Q: The target is an endolysin, and the binder is a nanobody, numbered sequentially along its chain.
Target sequence: MPVINTHQNIAAFLDMLAVSEGTANHPLTKNRGYDVIVTGLDGKPEIFTDYSDHPFAHGRPAKVFNRRGEKSTASGRYQQLYLFWPHYRKQLALPDFSPLSQDRLAIQLIRERGALDDIRAGRIERAISRCRNIWASLPGAGYGQREHSLEKLVTVWRTAGGVPA
Starting nanobody, the first baseline: QVQLVESGGGLVQAGGSLRLSCGASGTDLYIPIMGWYRQASGKQRELVASIVGDYYTNYADSVKGRFTISRDNAKNTVYLQMNSLKPEDTAVYYCKALALRRYSDAAYWGQGTQVTVSS

The two are predicted to dock like this:
């Protein structure tokens, strides 16, 4: 359940994202995934407690997440990256990295992909496809495991209160 | 990988205008933030203008009112319209893109285009 008061289909989509990103069921979360830091190659889960800013804003080292040495700063319920945070914080006038601010940023990113109308109308498969460039945990359009993951996420969305078209 | 290709630089007289373009290419292109930086000889690279998300723009104080950043999302292209050019605008202009990739982010830079403003 996101904190923001919004359209039921959008709220359900945010819940679906939290499941897809693994934050809803994160082993250490004390706040529905809003406090989750990306798990790196060391496999050690981590949370943060200070919502005044993005957890990587003040010198926390980025997490190495693959064997190529690539790093991530993904944080919060929707695994939002630090590189973009100062710019969106300014654009949206976000006072902090609170649950509400995380929800507002996630919705802005969905809007930029043109997926909000699809979500409101219940065209959720199309919305998932449009958003896969933002959240890599989202399934692609294909057969096999990707089709099974899509069906799971659509089911999660419906269970969370999403109303299909 | 994102590749940035700049164009539109050159020599212009003071008071003149130039329009810079920067096209982004690559697979899986979502580039929420694009911008222009410049580096004059002997100086550090500085932000000139950026565009974030839909159309939220930021400008260096030295260019406000003279320069306009815009983007064409259909072409993944960012533009810098430079009017009322001054000799102090002489610099190499670099396009920058902050691209979203799976679980990570990356900044990409163009090769730069020279702008020379003669008095």
């Amino acid at each position: 359940m996101p904190v923001i008061n919004t359209h039921q289909n959008i709220a359900a989509f945010l819940d679906m994202l939290a499941v897809s990103e693994g934050t809803a069921n994160h082993p250490l979360t004390k706040n529905r995934g809003y406090d989750v830091i990306v798990t790196g190659l060391d496999g050690k889960p981590e949370i943060f407690t200070d919502y005044s800013d993005h957890p990587f804003a003040h010198g926390r080292p980025a997490k190495v997440f693959n064997r190529r040495g690539e790093k991530s700063t993904a944080s919060g319920r929707y695994q939002q990256l630090y590189l973009f945070w100062p710019h969106y914080r300014k654009q949206l006038a976000l006072p902090d990295f609170s649950p509400l601010s995380q929800d507002r940023l996630a919705i802005q990113l969905i809007r930029e992909r043109g997926a909000l109308d699809d979500i409101r109308a219940g065209r959720i498969e199309r919305a998932i496809s449009r958003c896969r460039n933002i959240w890599a945990s989202l399934p692609g359009a294909g057969y096999g495991q990707r089709e099974h993951s899509l069906e799971k996420l659509v089911t999660v969305w419906r269970t969370a209160g999403g109303v299909p078209a | 990988q994102v590749q940035l290709v700049e164009s539109g630089g050159g020599l212009v007289q003071a008071g003149g205008s130039l329009r810079l373009s920067c096209g982004a290419s690559g697979t899986d292109l979502y580039i929420p933030i694009m911008g222009w930086y410049r580096q004059a000889s002997g100086k550090q690279r500085e932000l000139v203008a950026s565009i974030v998300g839909d159309y939220y723009t930021n400008y260096a104080d030295s260019v406000k009112g003279r320069f306009t950043i815009s983007r064409d999302n259909a072409k993944n292209t960012v533009y810098l319209q430079m009017n009322s050019l001054k000799p102090e605008d002489t610099a190499v202009y670099y396009c920058k893109a902050l691209a979203l990739r799976r679980y990570s982010d990356a900044a990409y830079w163009g090769q730069g285009t020279q702008v020379t403003v003669s008095s």
Every structure here is computed, and so is every effect on binding, judged by how a structure prediction model rates the interface; nothing is measured. Trial 1 is D54E, in CDR2. What does one extra carbon in an acidic side chain do?

A: D54E ranks level with the baseline, so D54 stays. Neither the aspartate nor the glutamate makes a steady contact with the target in its model. The substitution also keeps the negative charge, so a small effect is unsurprising.

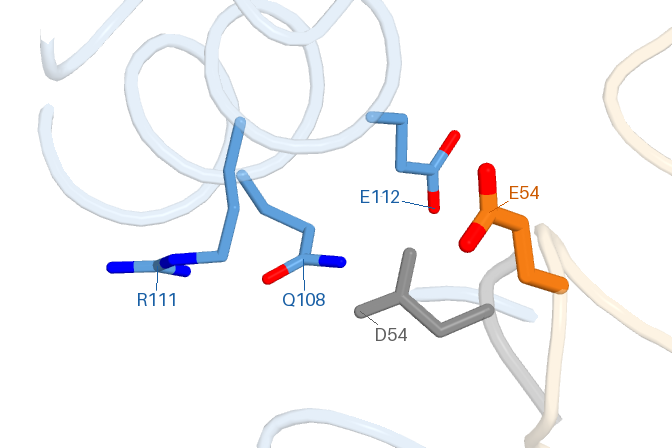
Close-up of D54E, with the old side chain in gray, the new one in orange and the target's Q108, R111 and E112 in blue. Only one of the repeated predictions is pictured each time, with dashes for its possible hydrogen bonds; some don't hold up in repeat predictions, and the text doesn't count them.

Q: Trial 2 combines P32A in CDR1, D54E again, and L100A in CDR3. How does the trio fare?

A: It ranks lower, and the baseline is kept. In the baseline, the binder's P32 lies against the target's F84 and Y88, while L100 reaches L81, F84 and I134. The model finds no dependable placement for the variant, so there are no new contacts to compare. A likely reason is that both alanines are smaller and offer less greasy surface to this part of the target. D54E alone was neutral, which draws attention to the other two, but nothing separates P32A from L100A.

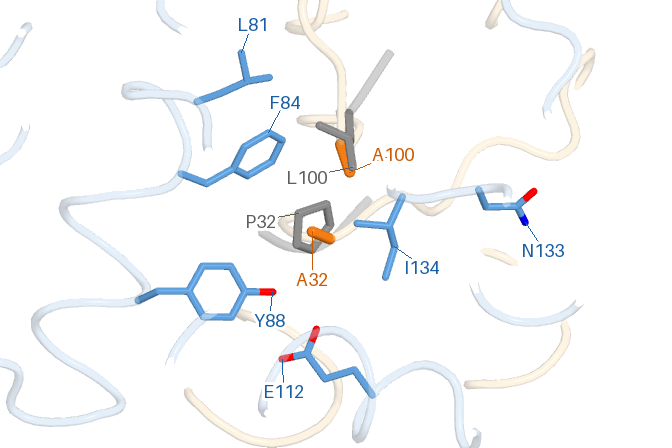
Close-up of P32A + L100A, with the target's L81, F84, Y88 and I134 among the residues drawn.

Q: Trial 3 is N58E + R102G + Y103R: one substitution in CDR2 and two in CDR3. Where does that land?

A: It ranks better and becomes the new baseline. N58 has a hydrogen bond to the target's K90; E58 lies against K90 and forms a salt bridge with it. R102 touches A136 but sits near the like-charged R146, and G102 leaves only light contact with L81, I134 and A136. At 103, tyrosine touches F65 and A136; arginine keeps F65 but loses A136, and the backbone hydrogen bond to S72 remains. D105 also loses its contact with L81. The new opposite-charge pair at K90 is a plausible source of the predicted gain, though the three changes are not separated.

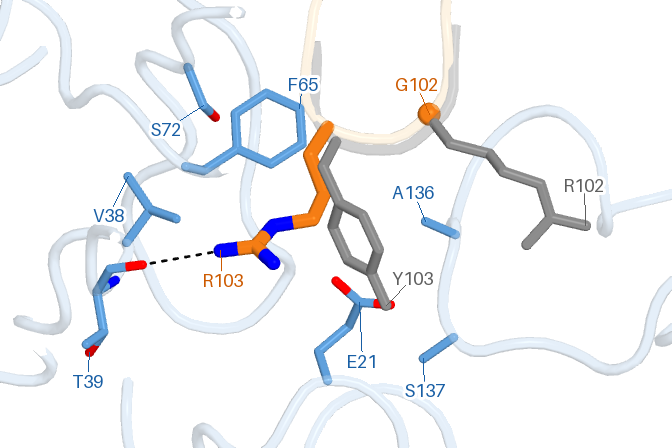
Close-up of R102G + Y103R, with the target's F65, S72 and A136 among the residues drawn.

Q: Trial 4 is L98F + R103Y, both in CDR3. Does more aromatic surface matter here?

A: Computed binding is about unchanged, so L98 and R103 stay. F98 touches the same target residues as L98: L83, F84 and H87. Y103 keeps the contact with F65 and the backbone hydrogen bond to S72, and adds contacts with E21, A136 and Q145, including a hydrogen bond to E21. Those additions bring no predicted gain, and the contacts do not say why.

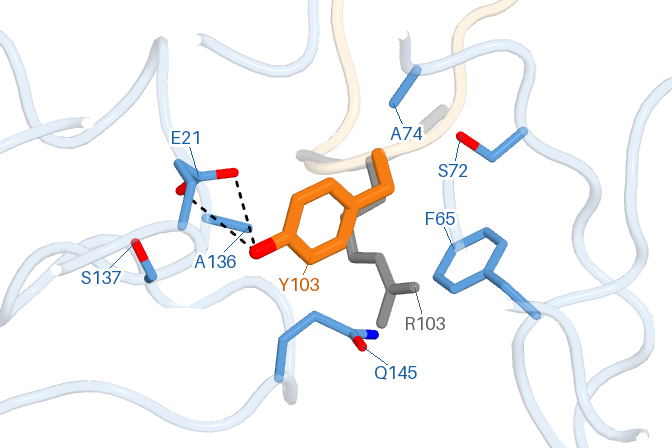
Close-up of R103Y, with the target's E21, F65, S72, A136 and Q145 among the residues drawn.

Q: Trial 5 is I33T in CDR1 with S104Y in CDR3. One side chain becomes more polar, the other much larger. What happens?

A: The pair ranks far worse, and the baseline stands. I33 normally rests against the target's F84 and H87, and S104 against F65. With both substitutions, the predicted complex has no reliable arrangement. Threonine is more polar than isoleucine and so probably suits the greasy neighborhood of F84 less well, while tyrosine may be too bulky beside F65. The trial cannot divide the blame.

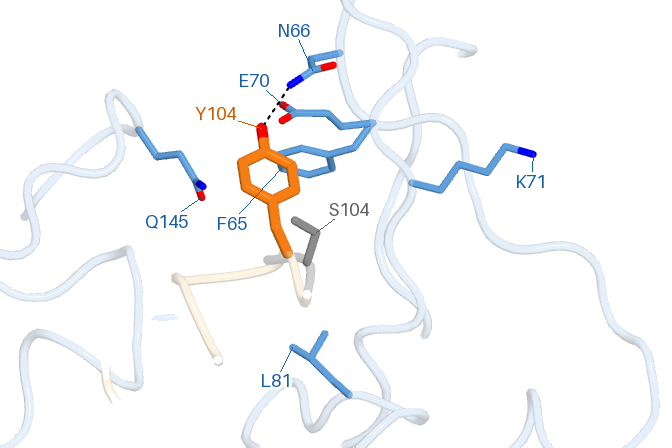
Close-up of S104Y, with the target's F65, E70, K71 and L81 among the residues drawn.

Q: Trial 6 changes the same CDR3 position alone: S104T. What does this smaller step do?

A: S104T ranks about even with the baseline, which keeps its serine. T104 still touches the target's F65 and also reaches E70. Threonine adds only a methyl group to serine, so a modest change in contact and little change in rank fit together.

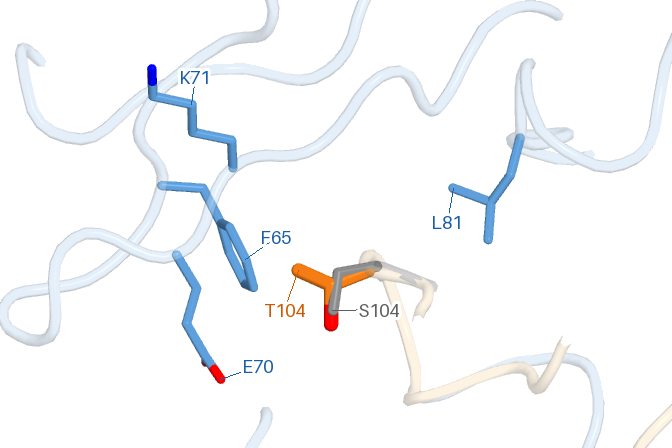
Close-up of S104T, with the target's F65, E70, K71 and L81 drawn.

Q: Trial 7 is Y30F in CDR1 with Y56F + E58K in CDR2. Two hydroxyls go and one charge flips. What is the prediction?

A: The trio is expected to hurt, and none of it is carried forward. Y30 has a hydrogen bond to the target's E112; F30 loses it, though it still touches R113 and I134 and adds L109 and N133. F56 keeps Q91 but loses K90. K58 gives up the salt bridge with K90 and has no steady contact. Elsewhere, L29 gains Y143 and R103 gains a salt bridge with E21, while S104 loses F65. Putting a positive charge where E58 had paired with a lysine is the clearest likely problem, but its share is not isolated.

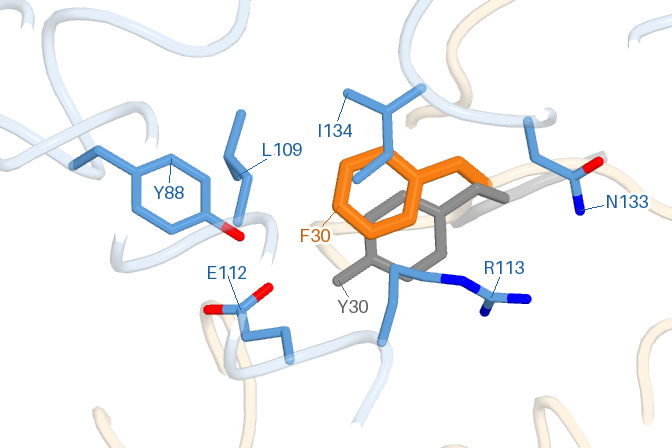
Close-up of Y30F, with the target's L109, E112, R113 and I134 among the residues drawn.

Q: Trial 8 is L98I + R103Y in CDR3, with isoleucine this time at 98. Does that alter the picture?

A: It ranks level, so the baseline again stays put. I98 covers the same L83, F84 and H87 as leucine. Y103 keeps F65 and the backbone hydrogen bond to S72, and gains contact with E21, A136 and Q145. D105 gains L81 and a hydrogen bond to the backbone of L83, S104 loses F65, and D54 is no longer close to the like-charged E112. Swapping one greasy side chain for another of the same size at 98 plausibly costs little.

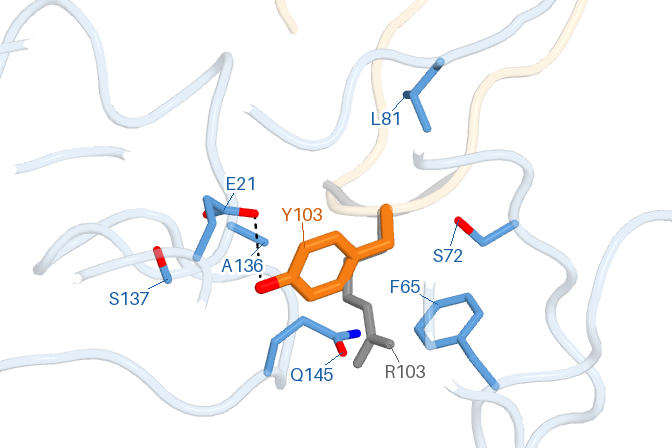
Close-up of R103Y, with the target's E21, F65, S72, A136 and Q145 among the residues drawn.

Q: Trial 9 puts three substitutions in CDR3: L98N + G102V + D105E. How do they rank?

A: Far lower, and the baseline is unchanged. Before the change, L98 touches the target's L83, F84 and H87; G102 makes light contact with L81, I134 and A136; and D105 lies against L83 and F84. Afterward, the model has no trustworthy placement to read contacts from. Asparagine's polarity is a poor match for greasy L83 and F84, which may contribute, but the trial does not isolate it from the bulk added at 102 or 105.

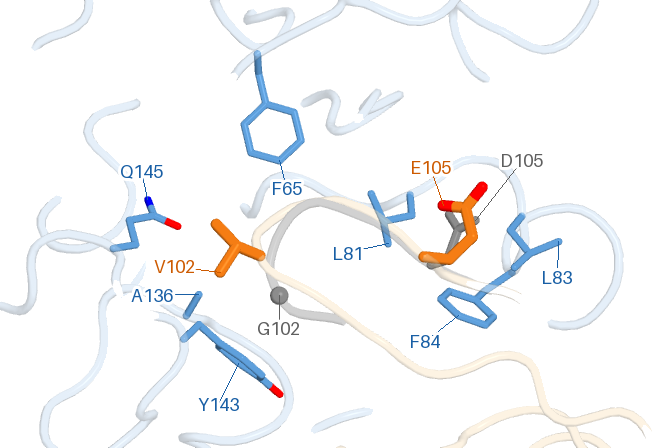
Close-up of G102V + D105E, with the target's L81, L83, F84 and A136 among the residues drawn.

Q: Trial 10 is S104T + A107E, again in CDR3. What does a new acid at 107 bring alongside threonine?

A: The pair ranks better and becomes the baseline. T104 keeps its contact with F65, and E107 makes no steady contact of its own. The visible change is at R103, which gains a salt bridge with the target's E21, a hydrogen bond to E21's backbone and contact with A74. S104T alone ranked level against the same baseline, so the gain points to A107E or to the combination. How E107 would favor R103's new contacts is not clear from the model.

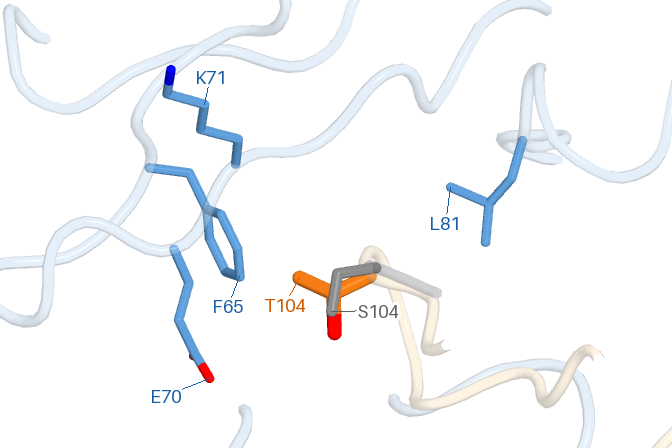
Close-up of S104T, with the target's F65, E70, K71 and L81 drawn.

Q: Trial 11 is V52L in CDR2 with L98A + L100P in CDR3. What becomes of the greasy contacts?

A: Computed binding goes down, and the baseline holds. L52 keeps the target's H87 and Y88 and adds Q91. A98 has only light contact with L83 and F84, while P100 keeps F84 but loses L81 and I134. Y30 gains a hydrogen bond to Y88, and E58 no longer lies against K90. The reduced greasy contact in CDR3 may outweigh the addition at 52, though the trial alone cannot say which substitution matters most.

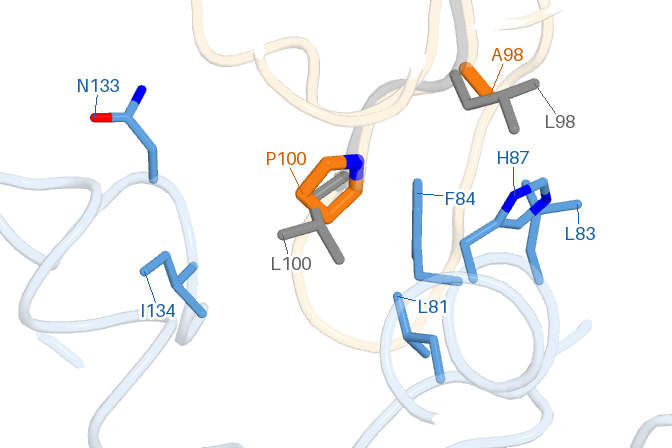
Close-up of L98A + L100P, with the target's L81, L83, F84 and I134 among the residues drawn.

Q: Trial 12 keeps V52L + L98A, leaves L100 alone, and adds Y55G in CDR2. Where does it rank?

A: Higher, making it the new baseline. L52 again touches H87, Y88 and Q91, and A98 still lies against L83 and F84. Neither Y55 nor G55 has a steady target contact, but the neighboring D54 gains hydrogen bonds to Q91 and Q108. E107 also gains contact with L83. Glycine's small size may give D54 more freedom, but that is only an inference. Compared with trial 11, either L100P was harmful or Y55G makes up for a loss; the two trials differ in both.

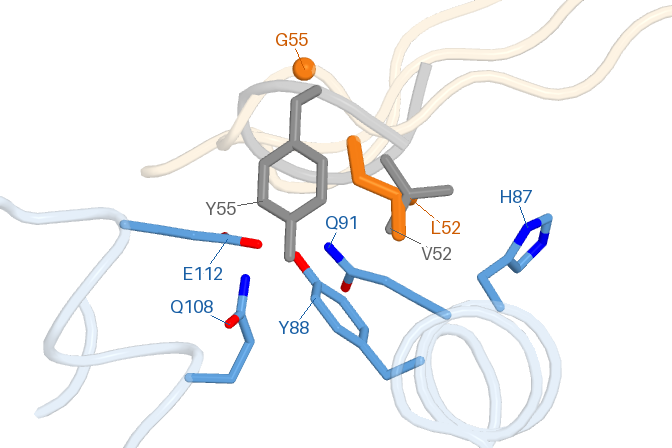
Close-up of V52L + Y55G, with the target's H87, Y88, Q91 and Q108 among the residues drawn.

Q: Trial 13 is Y56K in CDR2 with A99S + G102R in CDR3. Can the site take these more polar side chains?

A: They rank far worse, so the baseline remains. K56 still touches Q91, S99 keeps the same light contact with F84, and R102 touches A136. Losses appear elsewhere: L52 drops H87, D54 loses its hydrogen bond to Q91, and D105 leaves F84 while bonding to T73. I33 gains Y88. Perhaps the long, charged side chains disturb the neighboring fit, but the contacts do not pin down the cause.

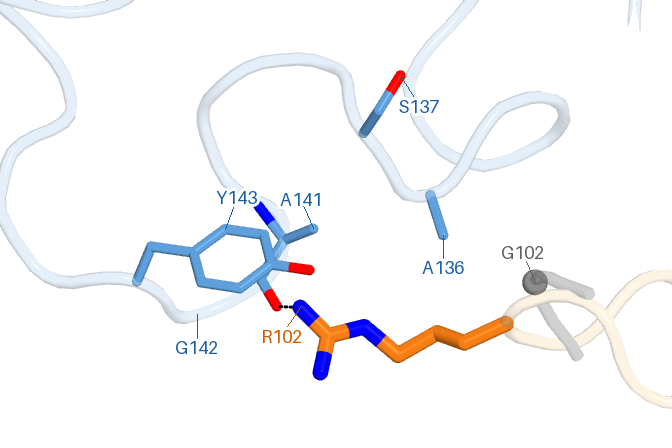
Close-up of G102R, with the target's A136, S137 and Y143 among the residues drawn.

Q: Trial 14 is D54L in CDR2 + G102A in CDR3. What if the acid at 54 becomes greasy?

A: This ranks far lower, and D54 and G102 are retained. D54 has hydrogen bonds to the target's Q91 and Q108 and a salt bridge with R111, despite the like-charged E112 nearby. L54 merely lies against R111 and E112. A102 touches Y143, while L100 loses L81 and D105 loses F84. Leucine cannot replace aspartate's charge pairing, a likely part of the drop, although G102A is not tested separately.

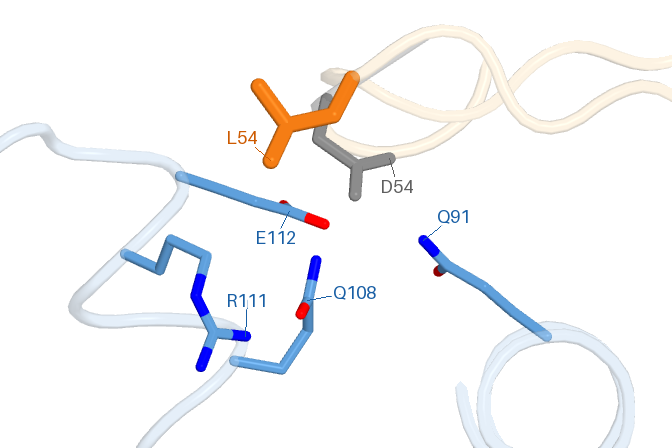
Close-up of D54L, with the target's Q91, Q108, R111 and E112 drawn.

Q: Trial 15 is a single substitution in CDR1, I31F. Does the larger aromatic side chain matter?

A: It ranks better, and F31 joins the baseline. Yet neither I31 nor F31 has a steady target contact, and A98 even loses L83. The contacts leave this predicted gain unexplained.

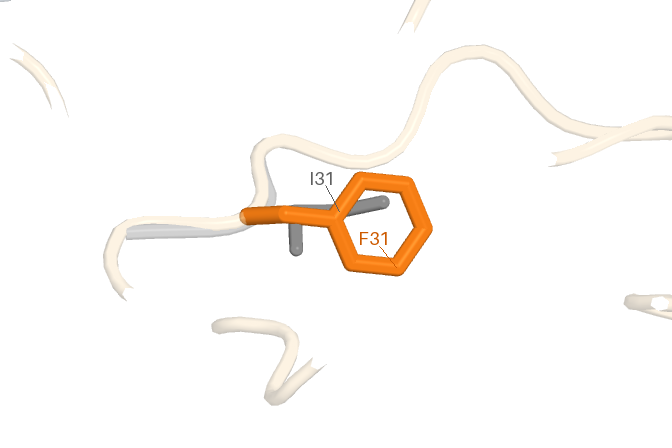
Close-up of I31F, where no target residue is close enough to be drawn.

Q: Trial 16 is L100Y + G102R + R103Y, all in CDR3. How does this tyrosine-rich version compare?

A: It ranks worse, and the baseline stays. Y100 keeps L81, F84 and I134, and R102 has only light contact with F65 and A136. Y103 retains the backbone hydrogen bond to S72 but loses R103's salt bridge with E21 and its contacts with F65, A74 and Q79. Losing that charge pair is a reasonable partial explanation, with the other substitutions still entangled.

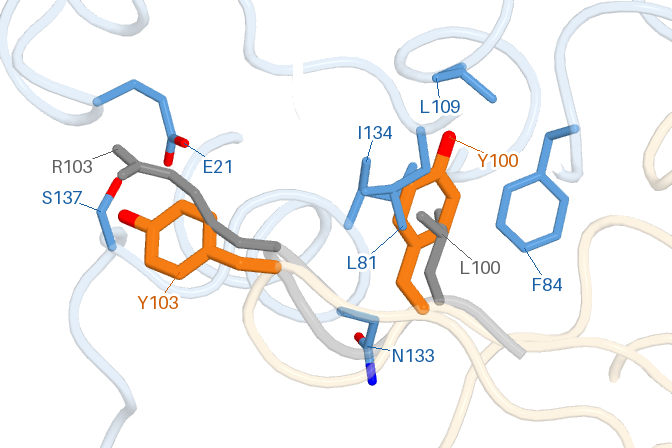
Close-up of L100Y + R103Y, with the target's E21, L81, F84 and I134 among the residues drawn.

Q: Which design is the overall best?

A: The trial 15 design, which ranks far better than the start. Its differences are I31F, V52L, Y55G, N58E, L98A, R102G, Y103R, S104T and A107E.
Final nanobody: QVQLVESGGGLVQAGGSLRLSCGASGTDLYFPIMGWYRQASGKQRELVASILGDGYTEYADSVKGRFTISRDNAKNTVYLQMNSLKPEDTAVYYCKAAALRGRTDAEYWGQGTQVTVSS

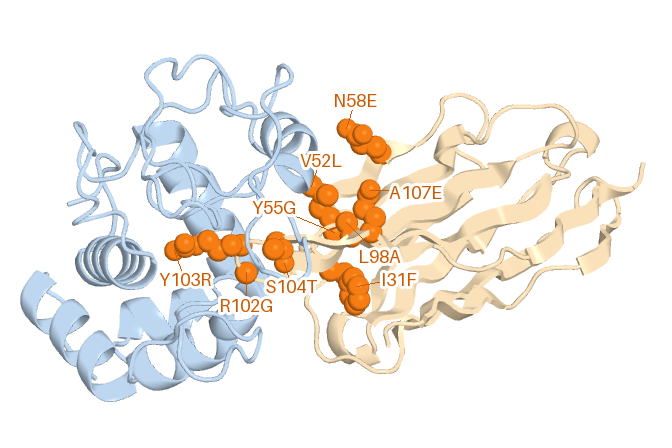
The whole final complex, with the target in pale blue, the binder in pale orange and the side chains that differ from the start as orange spheres.

Q: What, then, does this target want from a binder?

A: The predictions favor a greasy center flanked by matched charges. Around the target's L81, F84, H87 and Y88, they favor P32, I33, L52 and L100. Position 98 is more tolerant: phenylalanine and isoleucine rank level in pairs, and alanine appears in a better trio, but asparagine appears in a far worse one.

For charge, they favor E58 facing K90, R103 facing E21, and D54 near Q91, Q108 and R111. R103's advantage depends on context: tyrosine ranks level in two early pairs, then appears in a worse trio once the arginine is paired with E21. Y30, bonded to E112, and Y56, beside Q91, are also worth keeping.

Near F65, threonine at 104 is safe, while tyrosine there belongs to a far worse pair. Glycine at 102 is the cautious choice, since alanine, valine and arginine all appear in losing combinations, and D105 is best left alone for the same reason. F31 and E107 come with predicted gains that their own contacts do not explain. The main things to avoid are reversed charge at 58, lost charge at 54, and polar replacements at 33 or 98, bearing in mind that each was tried only alongside other substitutions. Whether any of these designs really binds remains unknown.